A tryptophan, its broad indole ring able both to pack and to donate a hydrogen bond, was the landmark of this site. The target was a DUF86 domain-containing protein from a Chloroflexota bacterium, and the starting design was a 94-residue helical minibinder. All structures and binding effects described here were predicted by computer, not measured in a laboratory.

Target sequence: MRLIRQKLVYLAERLEKLESFLVPSFEEYTKEPWRPAAVERMAQVVIDTIIGTNHILLRACNKPPAASSWDSFRRVRELGIINPELAKRFVKSYVGLRNRIVHLYEPLDDRRVFETVQKLVKDARGYLEEVAKFVESEEQSAEGGED

Starting binder sequence: GIYRFTKEEAANEEALADAFMEIADKHGVNKALNALHKVLMEFKRNSAELYDKADAVFLEIVLLVPPDYKKNKKKIKKRLKKLAKLYQELEALQ

This is the structural model for those sequences.
Amino acid sequence: MRLIRQKLVYLAERLEKLESFLVPSFEEYTKEPWRPAAVERMAQVVIDTIIGTNHILLRACNKPPAASSWDSFRRVRELGIINPELAKRFVKSYVGLRNRIVHLYEPLDDRRVFETVQKLVKDARGYLEEVAKFVESEEQSAEGGED
Amino acid sequence: GIYRFTKEEAANEEALADAFMEIADKHGVNKALNALHKVLMEFKRNSAELYDKADAVFLEIVLLVPPDYKKNKKKIKKRLKKLAKLYQELEALQ
């Protein structure tokens, strides 16, 4: 569980920084070309940290490695670690966003990125909270608090 | 606009750092960041591996700008010198 806690601290730090670069309007988002580039990289880091945390969670629960990023969310949901709606949004929206960001030859839709990142910040915070609750519960059980 | 770094500036640690600060001090940090973003796009067009490294350094610079880039000039210059070293590697591949 120590490695998972380290990932959660890192995720919280990256998420705070990503949120600090959000602006209220699409016009402001595109005004300076450096901002979309920075936000895209920060969103990639947030999503990759969450996927990496999924893989560590599966190993900590003595489960086989996930076959894909999508599979990692499905498997963590099946363990009851994150709620089904949160897992669904990551699979349908944010894994795809991450893949498009790293795919250098495909153009990104700035408006779609702007809108999706607003939602990502909220859902990544939800992920952090749910995994933190799981880690806390597991540490209390490991300390032999059973009666 | 309309600010760019020459290839000679981008490949020279002191020159890139000085040119960035000149633009930022005289014309605003957003214009300096936009000029730097154009250098980042050269990496993207020419080497996926070097682009990934350069993009990570670019993000570090962006995070050092607020609230006032002047408080972090030394740290920003250090990252600009690292970016110039990566640009030298980019030129060596071409």

That tryptophan was the target's W34. The binder's helix 3 met it along with the neighboring E32 and P33, while helix 4 lay against the target's K17, F21, W34, A38, R41 and M42. Both helices reached the target's loop residue L104. Each variant carried one binder mutation and was compared with the current lead, initially the starting design.

The first mutation was N to S at position 30, in helix 3, where the asparagine packed against the target's E32 and hydrogen-bonded to W34. In the prediction, it seemed to hurt binding. Serine still hydrogen-bonded to W34 and now packed on it, but no longer touched E32. The binder's L63 and P66 gained backbone hydrogen bonds to K17, while its N34 lost a hydrogen bond to W34, K44 left L104, and D52 lost its salt bridge to R41. The shorter side chain may have shifted the whole binder.

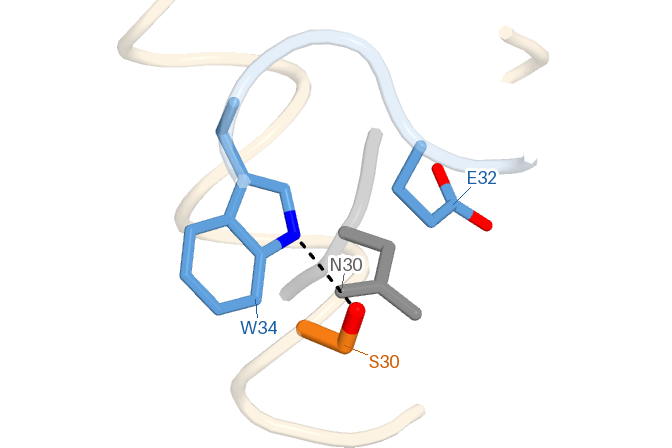
N to S at position 30, with the old side chain in gray, the new one in orange, and the target's E32 and W34 in blue. Dashes in these pictures mark polar contacts in a single prediction; the discussion ignores those that don't recur across predictions.

Next came N to R at position 30, replacing the same contacts with E32 and W34. Predicted binding was greatly diminished, and no reliable bound arrangement emerged. Arginine might in principle pair with a glutamate, but it was probably too long for this spot.

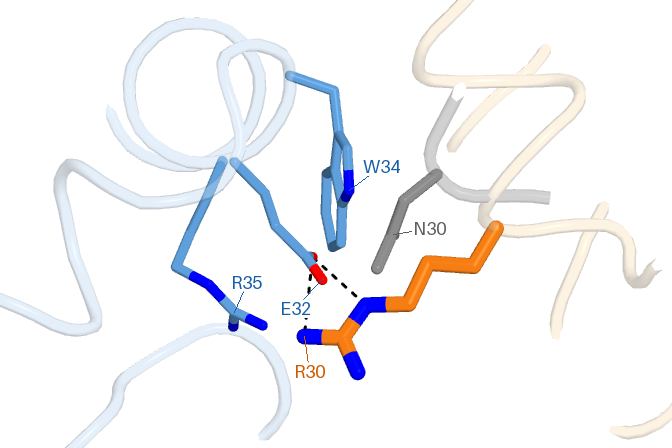
N to R at position 30, with the target's E32, W34 and R35.

N to A at position 34, also in helix 3, removed an asparagine that hydrogen-bonded to the target's E32 and the backbone of W34, and packed against P33. The variant looked like a far worse binder than the current lead in the model, which could not place it with confidence. A methyl group makes no hydrogen bonds, so a polar anchor had probably been lost.

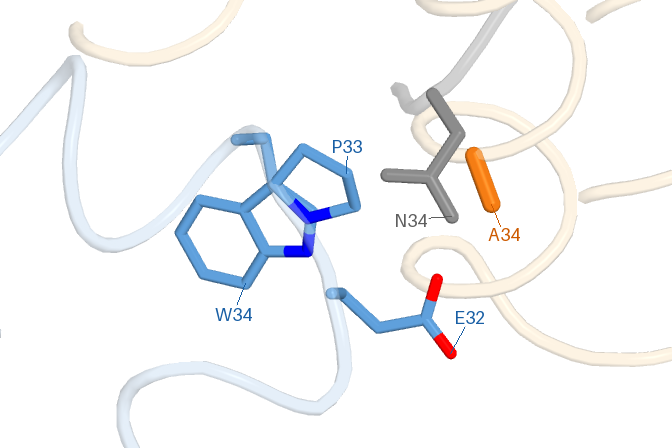
N to A at position 34, with the target's E32, P33 and W34.

In helix 4, F to L at position 58 altered a residue resting on the target's W34. This seemed to hurt predicted binding badly, leaving the docking uncertain. Leucine is also hydrophobic, but presumably could not replace a flat aromatic ring against the indole.

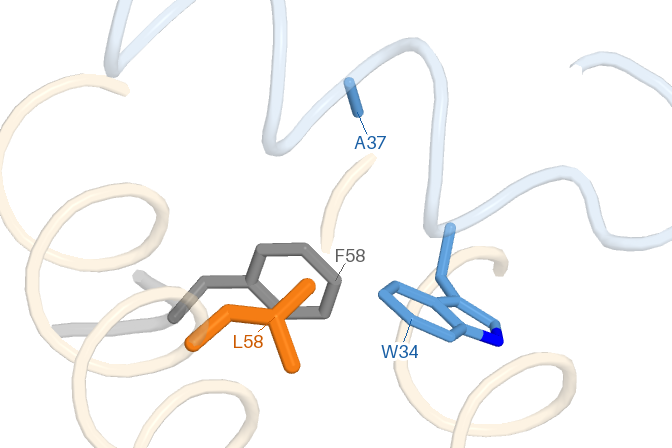
F to L at position 58, with the target's W34 and A37.

Y to F at position 87 removed a hydroxyl from a helix 5 residue with no consistent target contact. Computed binding fell sharply, and no dependable complex was found. The contacts did not explain this, although the hydroxyl may have supported the binder's own fold.

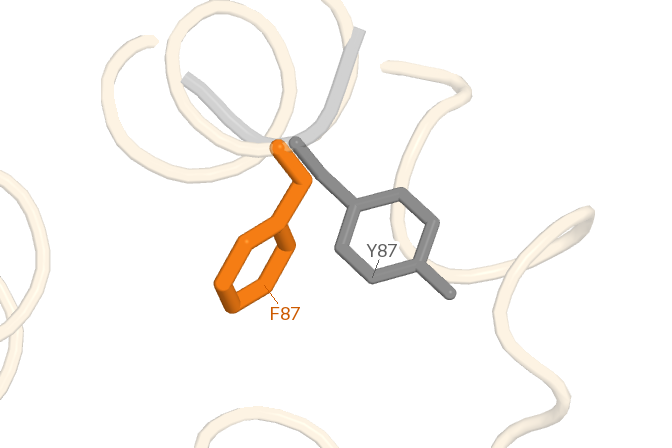
Y to F at position 87, laid onto the earlier design's pose, with no target residue near enough to draw.

V to L at position 62 enlarged a helix 4 residue nestled among the target's F21, W34 and A38. This variant was predicted to be a much poorer binder than the current lead, with no settled placement. The space likely suited compact valine too closely to admit a longer side chain.

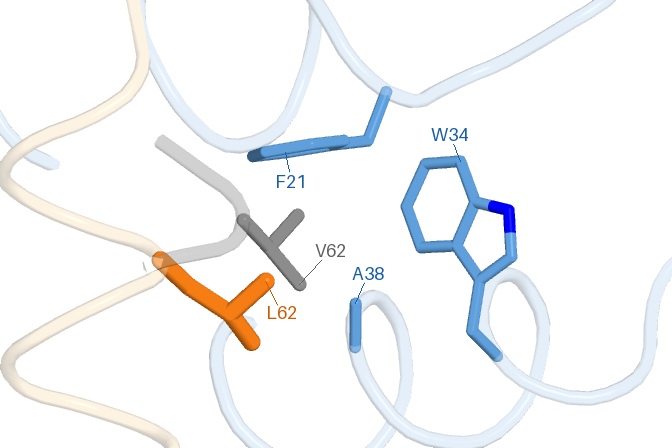
V to L at position 62, with the target's F21, W34 and A38.

N to H at position 30 put a ring in place of the amide touching the target's E32 and W34. By prediction it appeared to harm binding severely, and its position on the target was unresolved. Histidine can form hydrogen bonds, but its bulk and geometry probably fitted poorly.

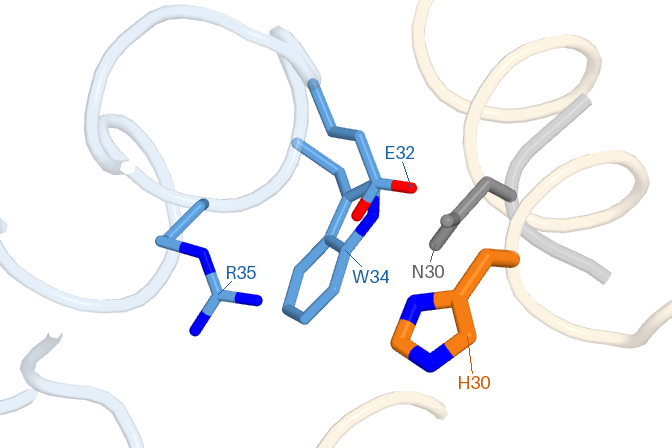
N to H at position 30, with the target's E32, W34 and R35.

L to F at position 16 changed a helix 2 residue that made no lasting contact with the target. Predicted binding was enhanced, and this variant became the current lead. F16 stayed off the interface too, but the binder's F58 gained packing against A38, while its N34 lost touch with P33. The effect was presumably indirect, perhaps through altered packing among the binder's helices.

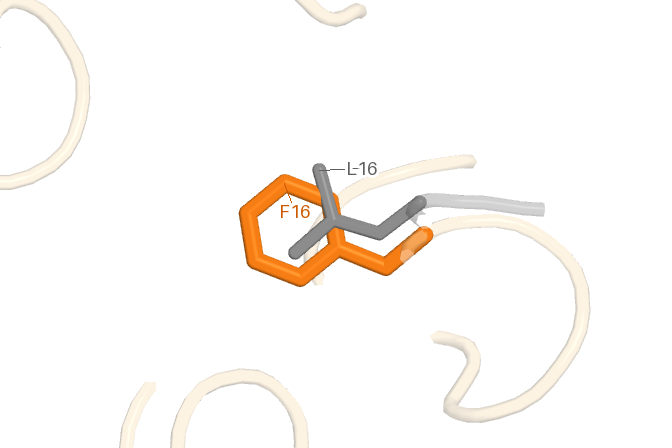
L to F at position 16, with no target residue near enough to draw.

With F16 carried forward, Y to L at position 51 replaced a helix 4 ring that leaned on the target's L104. The modelled variant looked far weaker than the current lead and had no trustworthy binding mode. Leucine may have lacked the reach to cover that loop residue.

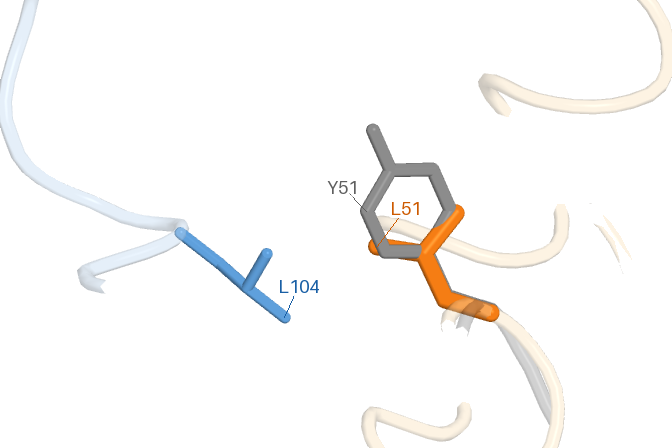
Y to L at position 51, laid onto the earlier design's pose, with the target's L104.

N to H at position 30 was then tried alongside F16, again replacing the asparagine's contacts with the target's E32 and W34. It seemed to hurt computed binding greatly. This time a pose could be read: histidine packed on W34 but lost both the hydrogen bond and the contact with E32. The binder's D52 also lost its salt bridge to R41, and F58 left A38. Packing alone apparently could not substitute for the amide.

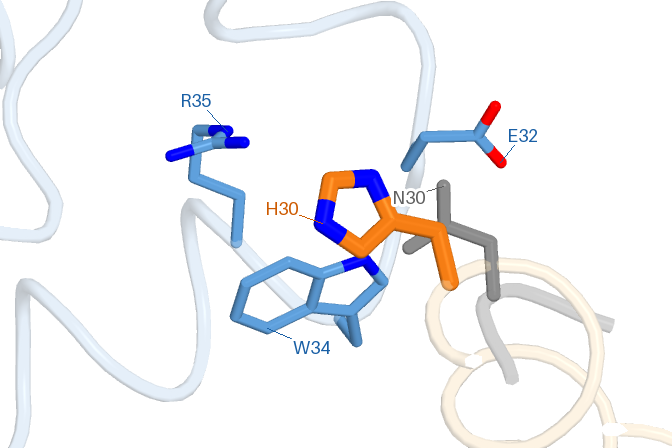
N to H at position 30 in the F16 design, with the target's E32, W34 and R35.

N to M at position 30 offered the target's E32 and W34 a flexible, nonpolar chain in place of their asparagine partner. Predicted binding was strongly diminished, with no credible docked structure. Taken together, the substitutions here suggested a need for both small size and hydrogen bonding, with asparagine fitting better than the shorter serine.

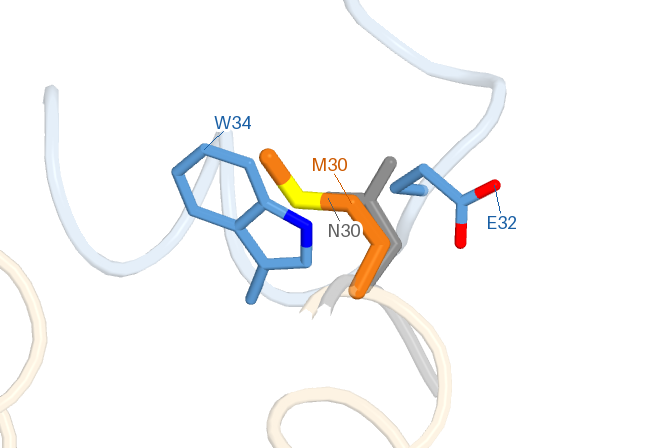
N to M at position 30, with the target's E32 and W34.

D to E at position 52 lengthened the helix 4 residue that formed a salt bridge with the target's R41. The variant looked like a worse binder than the current lead in the prediction. Glutamate held no steady contact with the target, and the binder's F58 lost A38. The charge was unchanged, so the extra methylene probably misplaced the carboxylate.

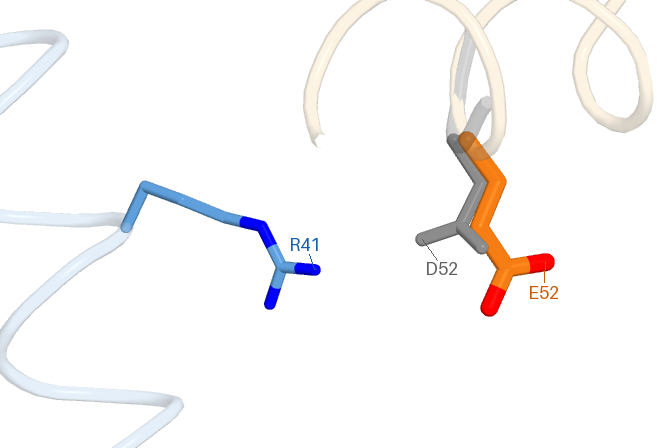
D to E at position 52, with the target's R41.

V to Y at position 62 put a large aromatic group where valine met the target's F21, W34 and A38. The mutation seemed to damage predicted binding heavily. Tyrosine kept W34 and A38 but lost F21, and the binder's F58 again left A38. As with leucine, crowding was the likely cause.

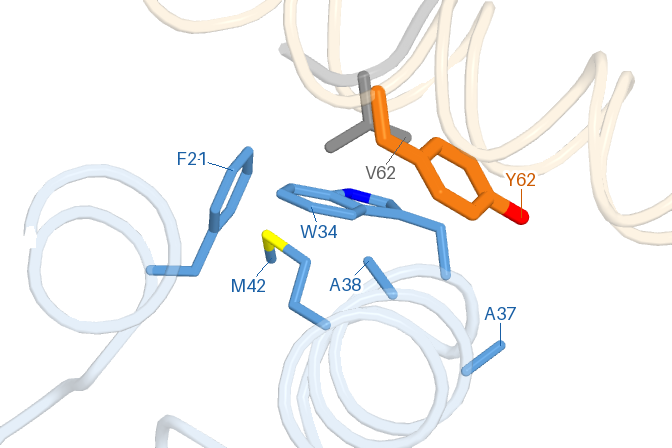
V to Y at position 62, with the target's F21, W34, A37, A38 and M42.

D to S at position 55, in helix 4, replaced an aspartate that both packed against the target's R41 and formed a salt bridge with it. Modelled binding was enhanced, and the variant, carrying F16 and S55, became the current lead. Serine gave up the salt bridge but still touched R41. Meanwhile the binder's N34 regained P33, F58 reached A37, and L63 picked up packing on F21. With D52 already available to pair with the arginine, a smaller, neutral neighbor may have let the helices seat more closely.

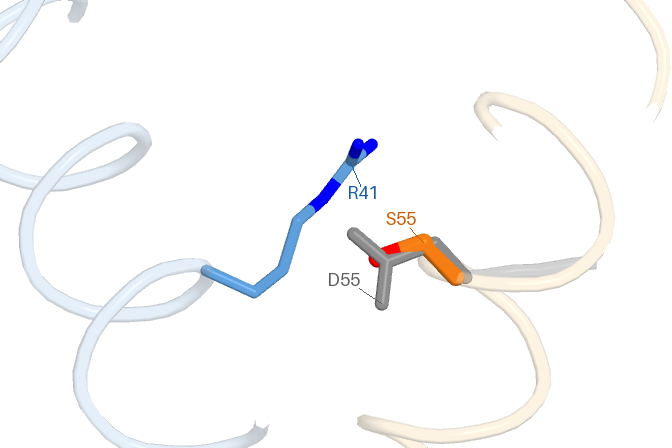
D to S at position 55, with the target's R41.

L to I at position 59 reshaped a helix 4 side chain lying against the target's R41 and M42. The variant looked like neither a better nor a worse binder in the prediction, so leucine stayed. Isoleucine kept those contacts and added A38, but the binder's P66 lost F21. The gain and loss may have offset each other.

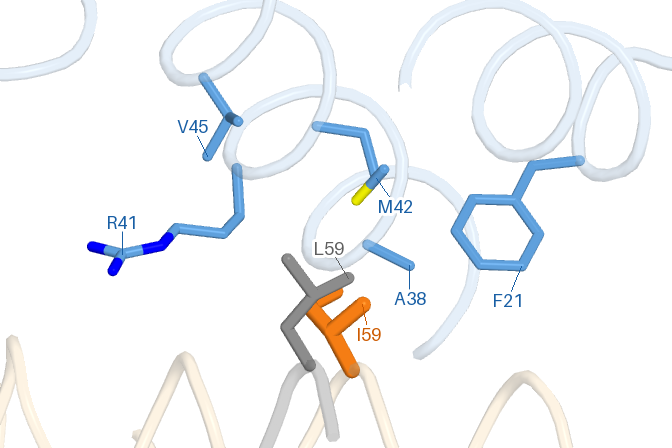
L to I at position 59, with the target's F21, A38, R41, M42 and V45.

P to M at position 66 changed a helix 4 residue that, in the current lead, touched the target's F21 and W34. It seemed to help predicted binding and was kept. Methionine packed on the same rings, while the binder's D52 gained a backbone hydrogen bond with R41 and L59 reached A38. A pliable, sulfur-containing chain may have fitted the aromatic surfaces better, and removing proline may also have relaxed the helix.

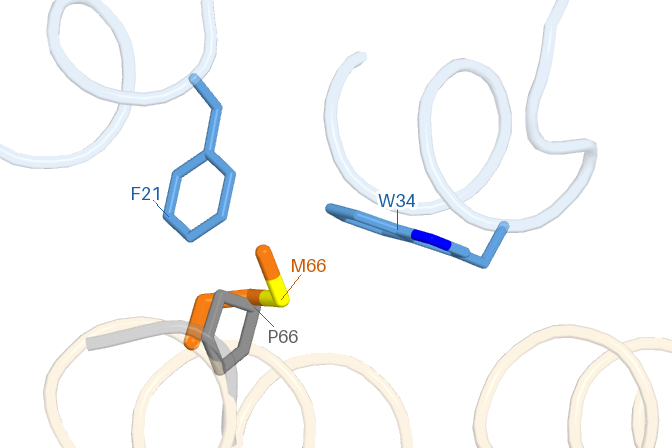
P to M at position 66, with the target's F21 and W34.

The best design overall thus combined L to F at position 16, D to S at position 55 and P to M at position 66. It was predicted to bind far better than the starting design, with a confidently modelled interface.

Final binder sequence: GIYRFTKEEAANEEAFADAFMEIADKHGVNKALNALHKVLMEFKRNSAELYDKASAVFLEIVLLVMPDYKKNKKKIKKRLKKLAKLYQELEALQ

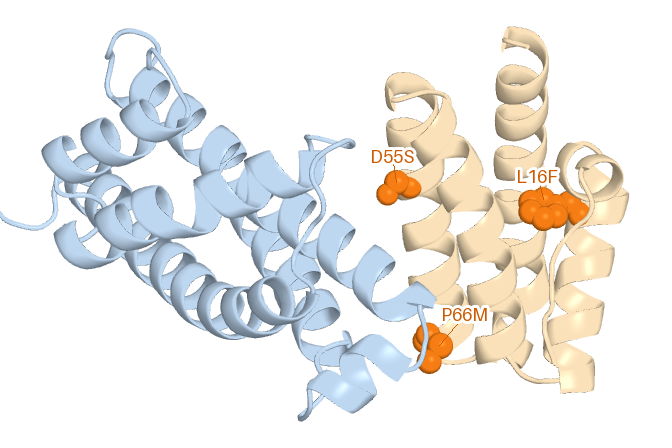
The whole final complex, with the target in pale blue, the binder in pale orange, and the side chains that differ from the start as orange spheres.

The predictions favored a binder that surrounded the target's W34 with polar contacts from one helix and hydrophobic packing from another. On helix 3, they favored asparagines at positions 30 and 34 to engage E32 and W34. The binder's L33, H37 and K44 also made contact but were never varied. On helix 4, they favored aromatic rings at 58 against W34 and at 51 against L104, compact valine at 62, and methionine over proline at 66. Either leucine or isoleucine served at 59. Beside the target's R41, the preferred pairing was a short acid at 52 with a small, neutral serine at 55.

The predictions disfavored larger side chains at 30 or 62, shorter ones at 30 or 34, leucine in place of the interface aromatics, and a longer acid at 52. Away from the target, they preferred phenylalanine at 16 and tyrosine at 87, for reasons the contacts left open.